# Shaping a nanobody against a staphylococcal DUF6978 protein

A loop lysine, next to a glutamate and near a patch of hydrophobic side chains, marks this site on a DUF6978 family protein from Staphylococcus. The binder is a 115-residue nanobody, numbered sequentially along its chain. All structures and binding outcomes here come from computation, and none has been measured.

Target sequence: MCKEILTQYNIQLEEKCKGTINITATNSEKSFVLSYFVRPGKVSLNFRETEFNICLIRINLNNGFHKNSNNEIIRGNRIKIFSEEEYLRKNDGSTYMRAYALPYKIFEDNSDFVNQLFALLEYTKKRHNDNINVETNLFF

Starting nanobody: EVQLVESGGGLVQAGESLRLSCAASGSTAILLKMGWYRQPPGKQREGVAAIDKDGGINYAESVKGRFAISKANAKNTVYLQMNSLRPEDTAVYYCKVRRPISDYWGQGTQVTVSS

The two are predicted to dock like this:
Amino acid sequence: MCKEILTQYNIQLEEKCKGTINITATNSEKSFVLSYFVRPGKVSLNFRETEFNICLIRINLNNGFHKNSNNEIIRGNRIKIFSEEEYLRKNDGSTYMRAYALPYKIFEDNSDFVNQLFALLEYTKKRHNDNINVETNLFF
Amino acid sequence: EVQLVESGGGLVQAGESLRLSCAASGSTAILLKMGWYRQPPGKQREGVAAIDKDGGINYAESVKGRFAISKANAKNTVYLQMNSLRPEDTAVYYCKVRRPISDYWGQGTQVTVSS
């Protein structure tokens, strides 16, 4: 009764491709964009709020790394998630994300772009301790 | 979650001033934009004034030069100074706070300007 389904997306993907998916929240003025870039050995997914261009979730499948504000270093396949706590600890006015190694919650540690894309879309439908909950009805 | 508490509304005569305030509490580390909307009797809600996290300010054309928006030193309270009030400024005034994932509205405060 509090949730309504406003949109459904058909997604056609190629390996070695890039693109965007526009996402609208139900019962909200907020809109989001999922950007993806796929090539051999590297996958990037970026889910962001569009008005202020704030990245909320980023998935990197590569050999890179990220250092969190607590000096924890996350290497390899990883997910970065919007975190007010990280913003406060960094206190630089611009850092909003904390990294976690894959596997993390429903995100498996694999290089399958399509599985990670679907996991990201499912993740946003459910409230977690990171407070990211976008009430959308995205079907494939 | 963000809670917004509005105050400062009331009944005044044309030409007088009022100052509205809106205090935000809860998850307030990242407030991207704070502002005021109003709903005149029988009309749609309209934007009045807004201030972003970097201090950028916008006003509706109908209030420029009469209204001033500001933030308190605590950075969690926004004010609307309303000068030279006119009967057409009569409305319920709402505070709005914009965050990365969700936006929040106050309950509204009545401003009535008599001629």
């Amino acid at each position: 009764m509090c949730k309504e389904i406003l949109t459904q997306y058909n997604i056609q993907l190629e390996e070695k491709c890039k693109g965007t998916i526009n996402i609208t929240a139900t019962n909200s003025e907020k809109s989001f964009v999922l950007s993806y870039f796929v090539r051999p050995g590297k996958v990037s997914l970026n889910f962001r709020e569009t008005e202020f261009n704030i990245c909320l979730i980023r998935i990197n499948l590569n050999n890179g790394f990220h250092k969190n504000s607590n000096n924890e270093i996350i290497r390899g396949n990883r997910i970065k998630i919007f975190s007010e706590e990280e913003y406060l600890r960094k206190n630089d006015g611009s850092t909003y994300m904390r990294a976690y190694a894959l596997p993390y919650k429903i995100f498996e540690d694999n290089s399958d772009f399509v599985n990670q894309l679907f996991a990201l879309l499912e993740y946003t439908k459910k409230r977690h301790n990171d407070n990211i909950n976008v009430e959308t009805n995205l079907f494939f | 979650e963000v809670q917004l508490v509005e105050s400062g509304g009331g009944l005044v005569q044309a030409g007088e001033s009022l100052r509205l305030s809106c205090a935000a509490s809860g998850s307030t580390a990242i407030l991207l934009k704070m502002g005021w909307y109003r709903q005149p009797p029988g009309k749609q809600r309209e934007g009045v004034a807004a201030i972003d996290k970097d201090g950028g300010i916008n006003y509706a054309e109908s209030v420029k030069g009469r209204f001033a928006i500001s933030k308190a030193n605590a950075k969690n309270t926004v004010y609307l100074q309303m000068n030279s009030l006119r009967p057409e400024d009569t409305a319920v005034y709402y505070c709005k706070v914009r965050r990365p994932i969700s936006d929040y509205w106050g309950q509204g405060t009545q401003v009535t300007v008599s001629s």

Each variant is built on and compared with the baseline, the best design so far.

## Across the three CDR loops

What happens when the binder's Lys53, a CDR2 residue with no stable target contact, changes to Ser? The mutation is predicted to weaken binding and is dropped. Serine makes no stable contact either, so the contacts leave this result unexplained.

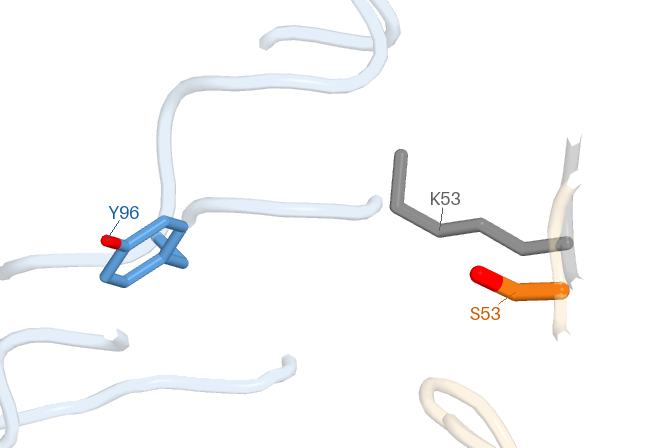
Lys53 to Ser near target Tyr96, with the old side chain gray, the new one orange and target residues blue. The close-ups each come from a single predicted structure, whose polar contacts are dashed; the text follows the consensus of the predictions, so the two can differ.

What about Arg99 to Ala in CDR3, where arginine forms a salt bridge with target Glu84 and a backbone hydrogen bond to target Lys30? Predicted binding is essentially unchanged, and the baseline stays. Alanine keeps the backbone bond but loses the salt bridge, which suggests that this charge pair is dispensable.

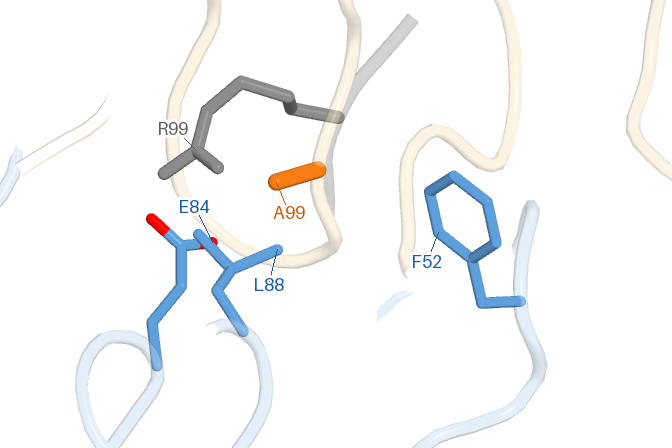
Arg99 to Ala, with target Phe52, Glu84 and Leu88.

How does Ser27 to Ile fare in CDR1, where serine only brushes target Glu84? It is predicted to weaken binding, so serine remains. Isoleucine makes no closer contact, and binder Asp103 loses its salt bridge to target Lys30. The extra bulk may nudge the loops without finding a surface to cover.

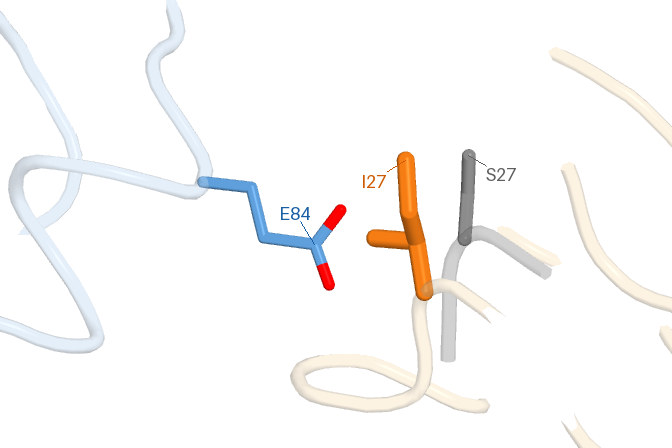
Ser27 to Ile, with target Glu84.

## CDR3 along the target's Lys30 loop

Binder Asp103 lies against target Lys30 and pairs with its charge, so what does Asp103 to Ile do? It is predicted to weaken binding sharply and is set aside. No reliable bound arrangement emerges. A branched hydrocarbon probably suits this polar loop poorly.

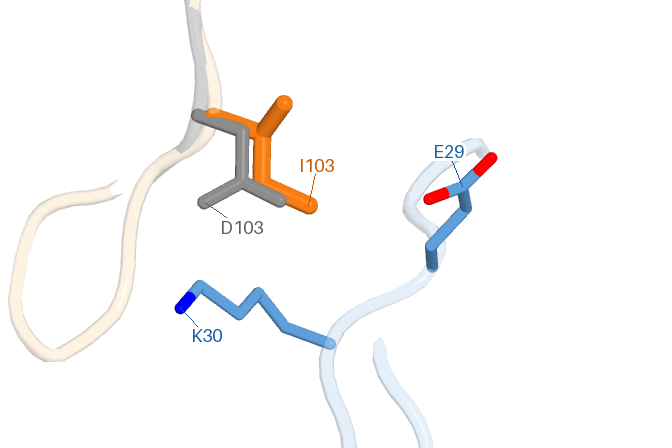
Asp103 to Ile, laid onto the earlier design's pose, with target Glu29 and Lys30.

What follows from Pro100 to Glu, where the binder's proline rests on target Ile54 and Phe82? Binding is predicted to weaken greatly, and proline stays. The variant cannot be placed on the target with confidence. Glutamate likely brings a charge into a hydrophobic patch while loosening a loop that proline held in shape.

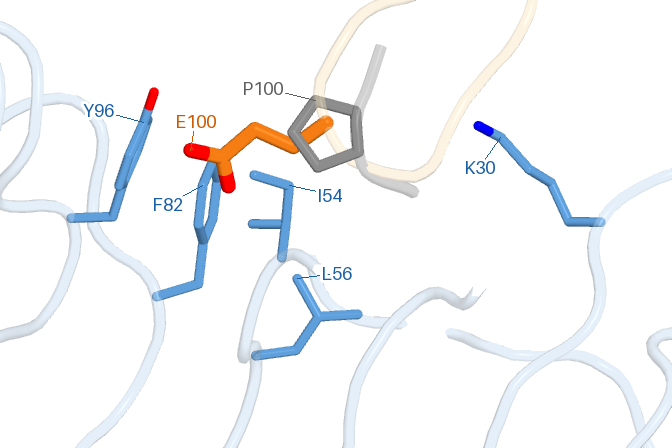
Pro100 to Glu, laid onto the earlier design's pose, with target Lys30, Ile54, Leu56, Phe82 and Tyr96.

How does Asp103 to Glu, which lengthens the acid paired with target Lys30, affect the design? It is predicted to weaken binding and is not kept. The bound arrangement is again uncertain. Since the charge is preserved, this position seems to depend on aspartate's short reach as well as its polarity.

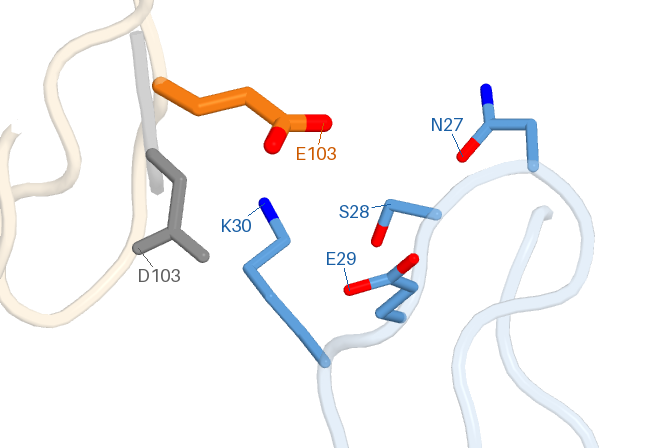
Asp103 to Glu, with target Asn27, Ser28, Glu29 and Lys30.

What comes of Arg98 to Tyr, where the binder's arginine pairs with target Glu51 but sits near the positive charge of target Lys30? This mutation is predicted to strengthen binding and enters the baseline. Tyrosine settles against target Phe52. Aromatic packing and relief from charge repulsion probably outweigh the lost salt bridge.

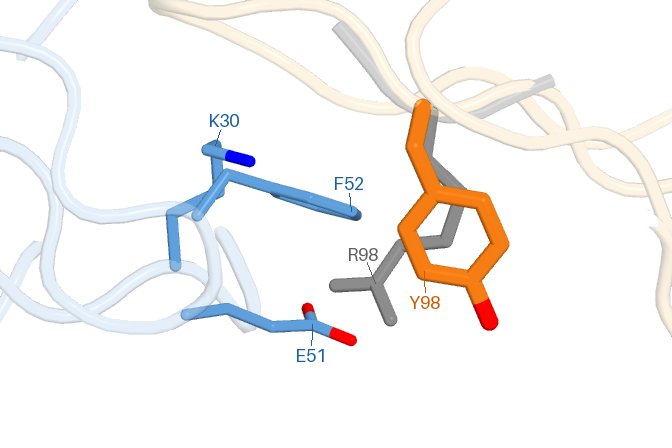
Arg98 to Tyr, with target Lys30, Glu51 and Phe52.

And Lys96 to His, where the binder's lysine forms a salt bridge with target Glu29? The variant is predicted to strengthen binding and becomes the baseline. Histidine and the binder's framework Tyr37 both lie against Glu29, while binder Tyr98 gains contact with target Lys30 and a hydrogen bond to target Glu49. The ring may allow a closer fit here. Binder Asp103 loses its salt bridge along the way, so that pairing alone cannot account for aspartate's value.

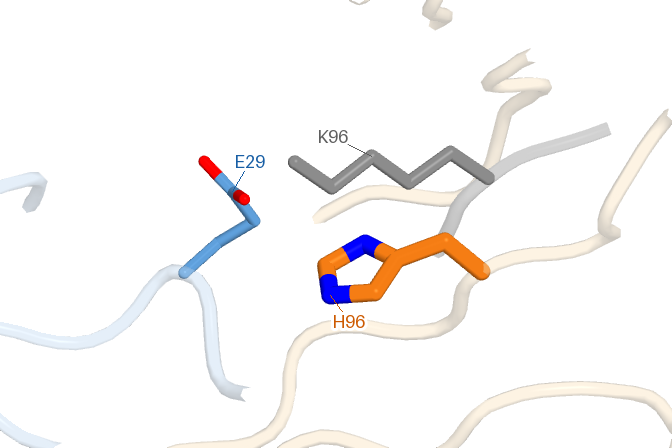
Lys96 to His, with target Glu29.

## Where CDR1 and CDR3 meet the target

What happens when Ile30 to Trp, His96 to Tyr, Arg99 to Lys and Ser102 to Asn come together? In the baseline, Ile30 touches target Glu84 and Tyr87, His96 meets target Glu29, Arg99 bonds to target Lys30 and Glu84, and Ser102 grazes Lys30. The set is predicted to strengthen binding, and all four mutations are carried forward.

Trp30 spreads across target Ile54, Phe82, Glu84, Tyr87 and Tyr96. The binder's own Tyr96 and Lys99 keep their predecessors' contacts, and Asn102 lightly touches target Lys30 and His128. Tryptophan's broad coverage of the hydrophobic patch is a plausible reason, but no variant separates its contribution from the others.

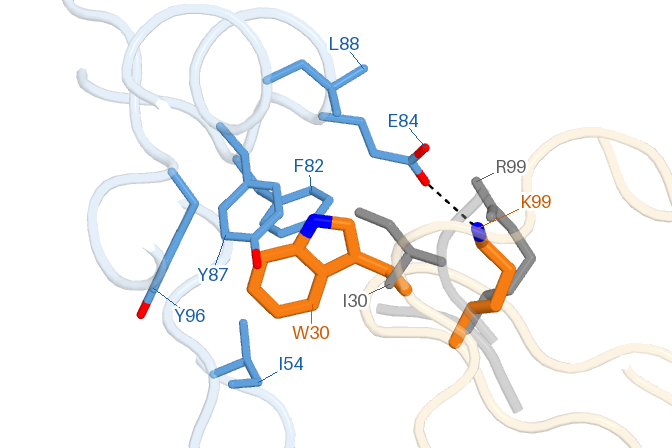
Ile30 to Trp and Arg99 to Lys, with target Ile54, Phe82, Glu84, Tyr87, Leu88 and Tyr96.

What does Tyr96 to Leu do to the binder, whose ring rests on target Glu29? The change is predicted to weaken binding, so tyrosine is retained. Leucine hardly reaches Glu29. Together with the earlier histidine result, this suggests that a flat ring suits the position.

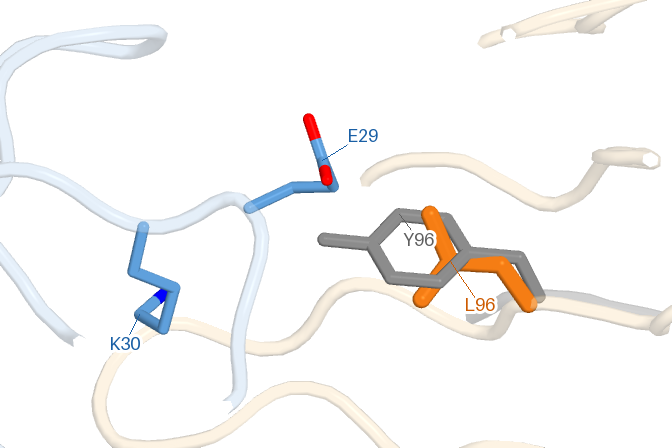
Binder Tyr96 to Leu, with target Glu29 and Lys30.

How do Ser27 to Thr, Leu32 to Val, Tyr96 to His and Tyr98 to Glu act together? Ser27 skims target Glu84, Leu32 lies on target Phe52, and binder Tyr96 meets target Glu29. Tyr98 hydrogen-bonds to target Lys30 and Glu49 and also contacts Glu51 and Phe52. The combination is predicted to weaken binding severely and is discarded.

Thr27 and His96 have no lasting target contact, and Val32 only grazes Phe52. Glu98 pairs with target Lys30 but sits near the negative Glu51, mirroring arginine's earlier conflict. Repulsion and thinner packing may both contribute, though the mutations cannot be judged separately.

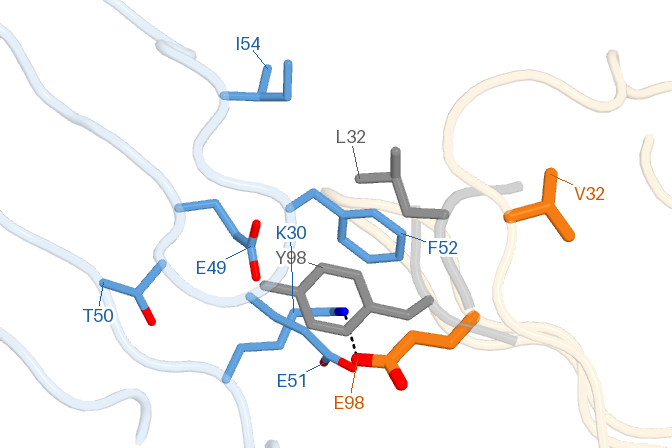
Tyr98 to Glu and Leu32 to Val, with target Lys30, Glu49, Thr50, Glu51, Phe52 and Ile54.

What about Ser27 to Phe, Leu32 to Tyr, Ile101 to Pro and Asn102 to Leu? Ser27 and Asn102 touch the target only lightly, and Leu32 contacts target Phe52. Ile101 lies against target Phe82 and Arg127, with a backbone hydrogen bond to His128. This set is predicted to weaken binding greatly, and none of it is kept. There is no trustworthy bound structure to examine. Larger rings could crowd CDR1 and proline could distort CDR3, but the cause remains open.

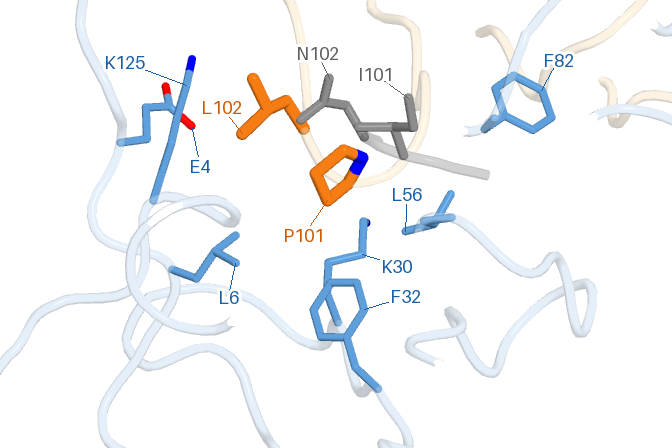
Ile101 to Pro and Asn102 to Leu, with target residues including Lys30, Phe32, Leu56 and Phe82.

How does Pro100 to Asn fare, where proline covers target Ile54 and Phe82 and its backbone bonds to target Lys30? Binding is predicted to weaken sharply, leaving the baseline as it is. The nanobody shifts on the target. Asparagine still touches Phe82 and hydrogen-bonds to target Glu84, but loses Ile54 and the backbone bond, while binder Tyr37 and Tyr96 leave target Glu29. As with glutamate, a polar, flexible residue seems a poor substitute for proline's rigid, nonpolar ring.

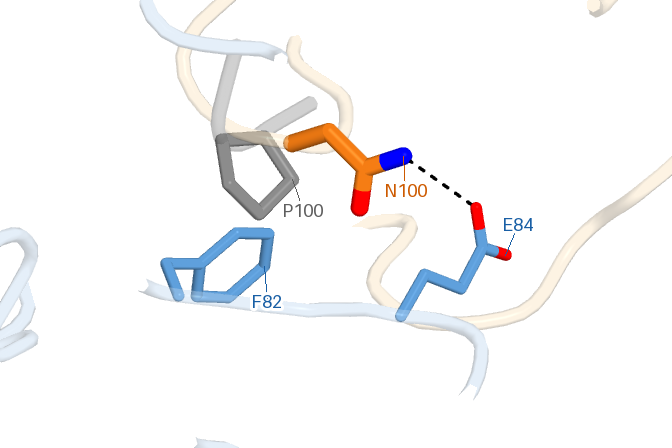
Pro100 to Asn, with the old binder laid onto the new pose, beside target Phe82 and Glu84.

What results from Tyr98 to His, where the binder's tyrosine spans target Lys30, Glu49, Glu51 and Phe52? The mutation is predicted to weaken binding substantially and is dropped. Histidine keeps a hydrogen bond to Lys30 and contact with Phe52, but misses Glu49 and Glu51. Binder Tyr37 and Tyr96 also lose target Glu29. The smaller ring probably lacks the reach that tyrosine and its hydroxyl provide.

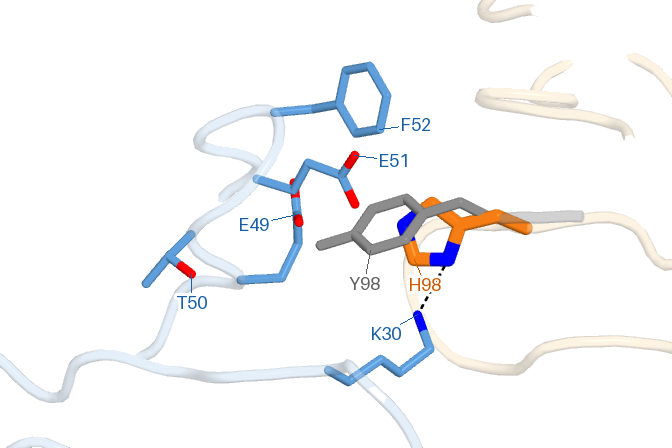
Tyr98 to His, with target Lys30, Glu49, Thr50, Glu51 and Phe52.

What is the joint effect of Ala29 to Phe, Trp30 to Arg, Tyr98 to Arg and Asn102 to Thr? Ala29 and Asn102 make only glancing contacts, Trp30 covers the patch around target Phe82, and Tyr98 reaches from target Lys30 to Phe52. The variant is predicted to weaken binding severely and is not adopted. Its placement on the target is unresolved. Trading two well-packed aromatic rings for positive charges is a likely cause, although the other mutations may share in it.

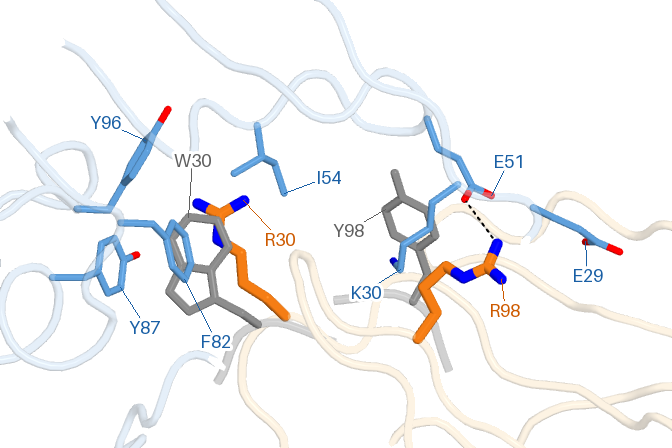
Tyr98 to Arg and Trp30 to Arg, with target residues including Lys30, Glu51, Ile54, Phe82 and Tyr87.

## The whole interface

The best design overall carries Ile30 to Trp, Lys96 to Tyr, Arg98 to Tyr, Arg99 to Lys and Ser102 to Asn. It is predicted to bind far more strongly than the starting nanobody, and its interface is modelled with confidence.

Final nanobody: EVQLVESGGGLVQAGESLRLSCAASGSTAWLLKMGWYRQPPGKQREGVAAIDKDGGINYAESVKGRFAISKANAKNTVYLQMNSLRPEDTAVYYCYVYKPINDYWGQGTQVTVSS

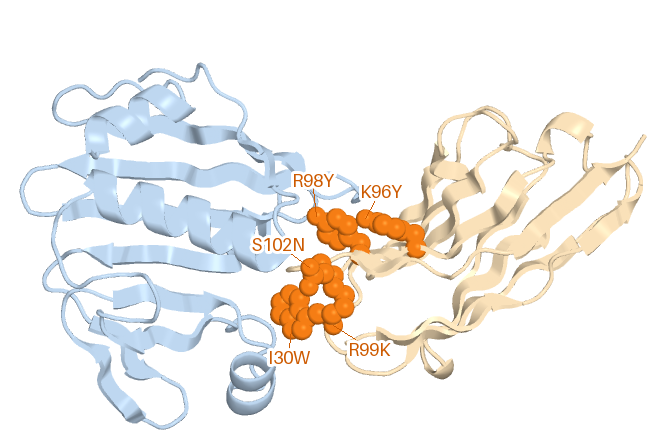
The final complex, with the target pale blue, the binder pale orange and side chains that differ from the start as orange spheres.

On the target's hydrophobic patch around Ile54 and Phe82, the predictions favor a rigid, nonpolar proline at binder position 100. Trp30 and Ile101 extend that coverage and Leu32 meets target Phe52, though none of these three is tested alone.

Along the target's charged loops, the predictions favor tyrosine at binder position 98, bridging Lys30, Glu49 and Phe52, and a ring at position 96 against Glu29. Position 103 prefers a short aspartate beside target Ser28 and Lys30. At position 99, the backbone bond appears to matter more than the salt bridge.

The predictions argue against polar residues at binder position 100, a charge or smaller ring at 98, a longer or greasy side chain at 103, added bulk at 27 and serine at 53. Overall, they favor close-fitting rings over additional salt bridges.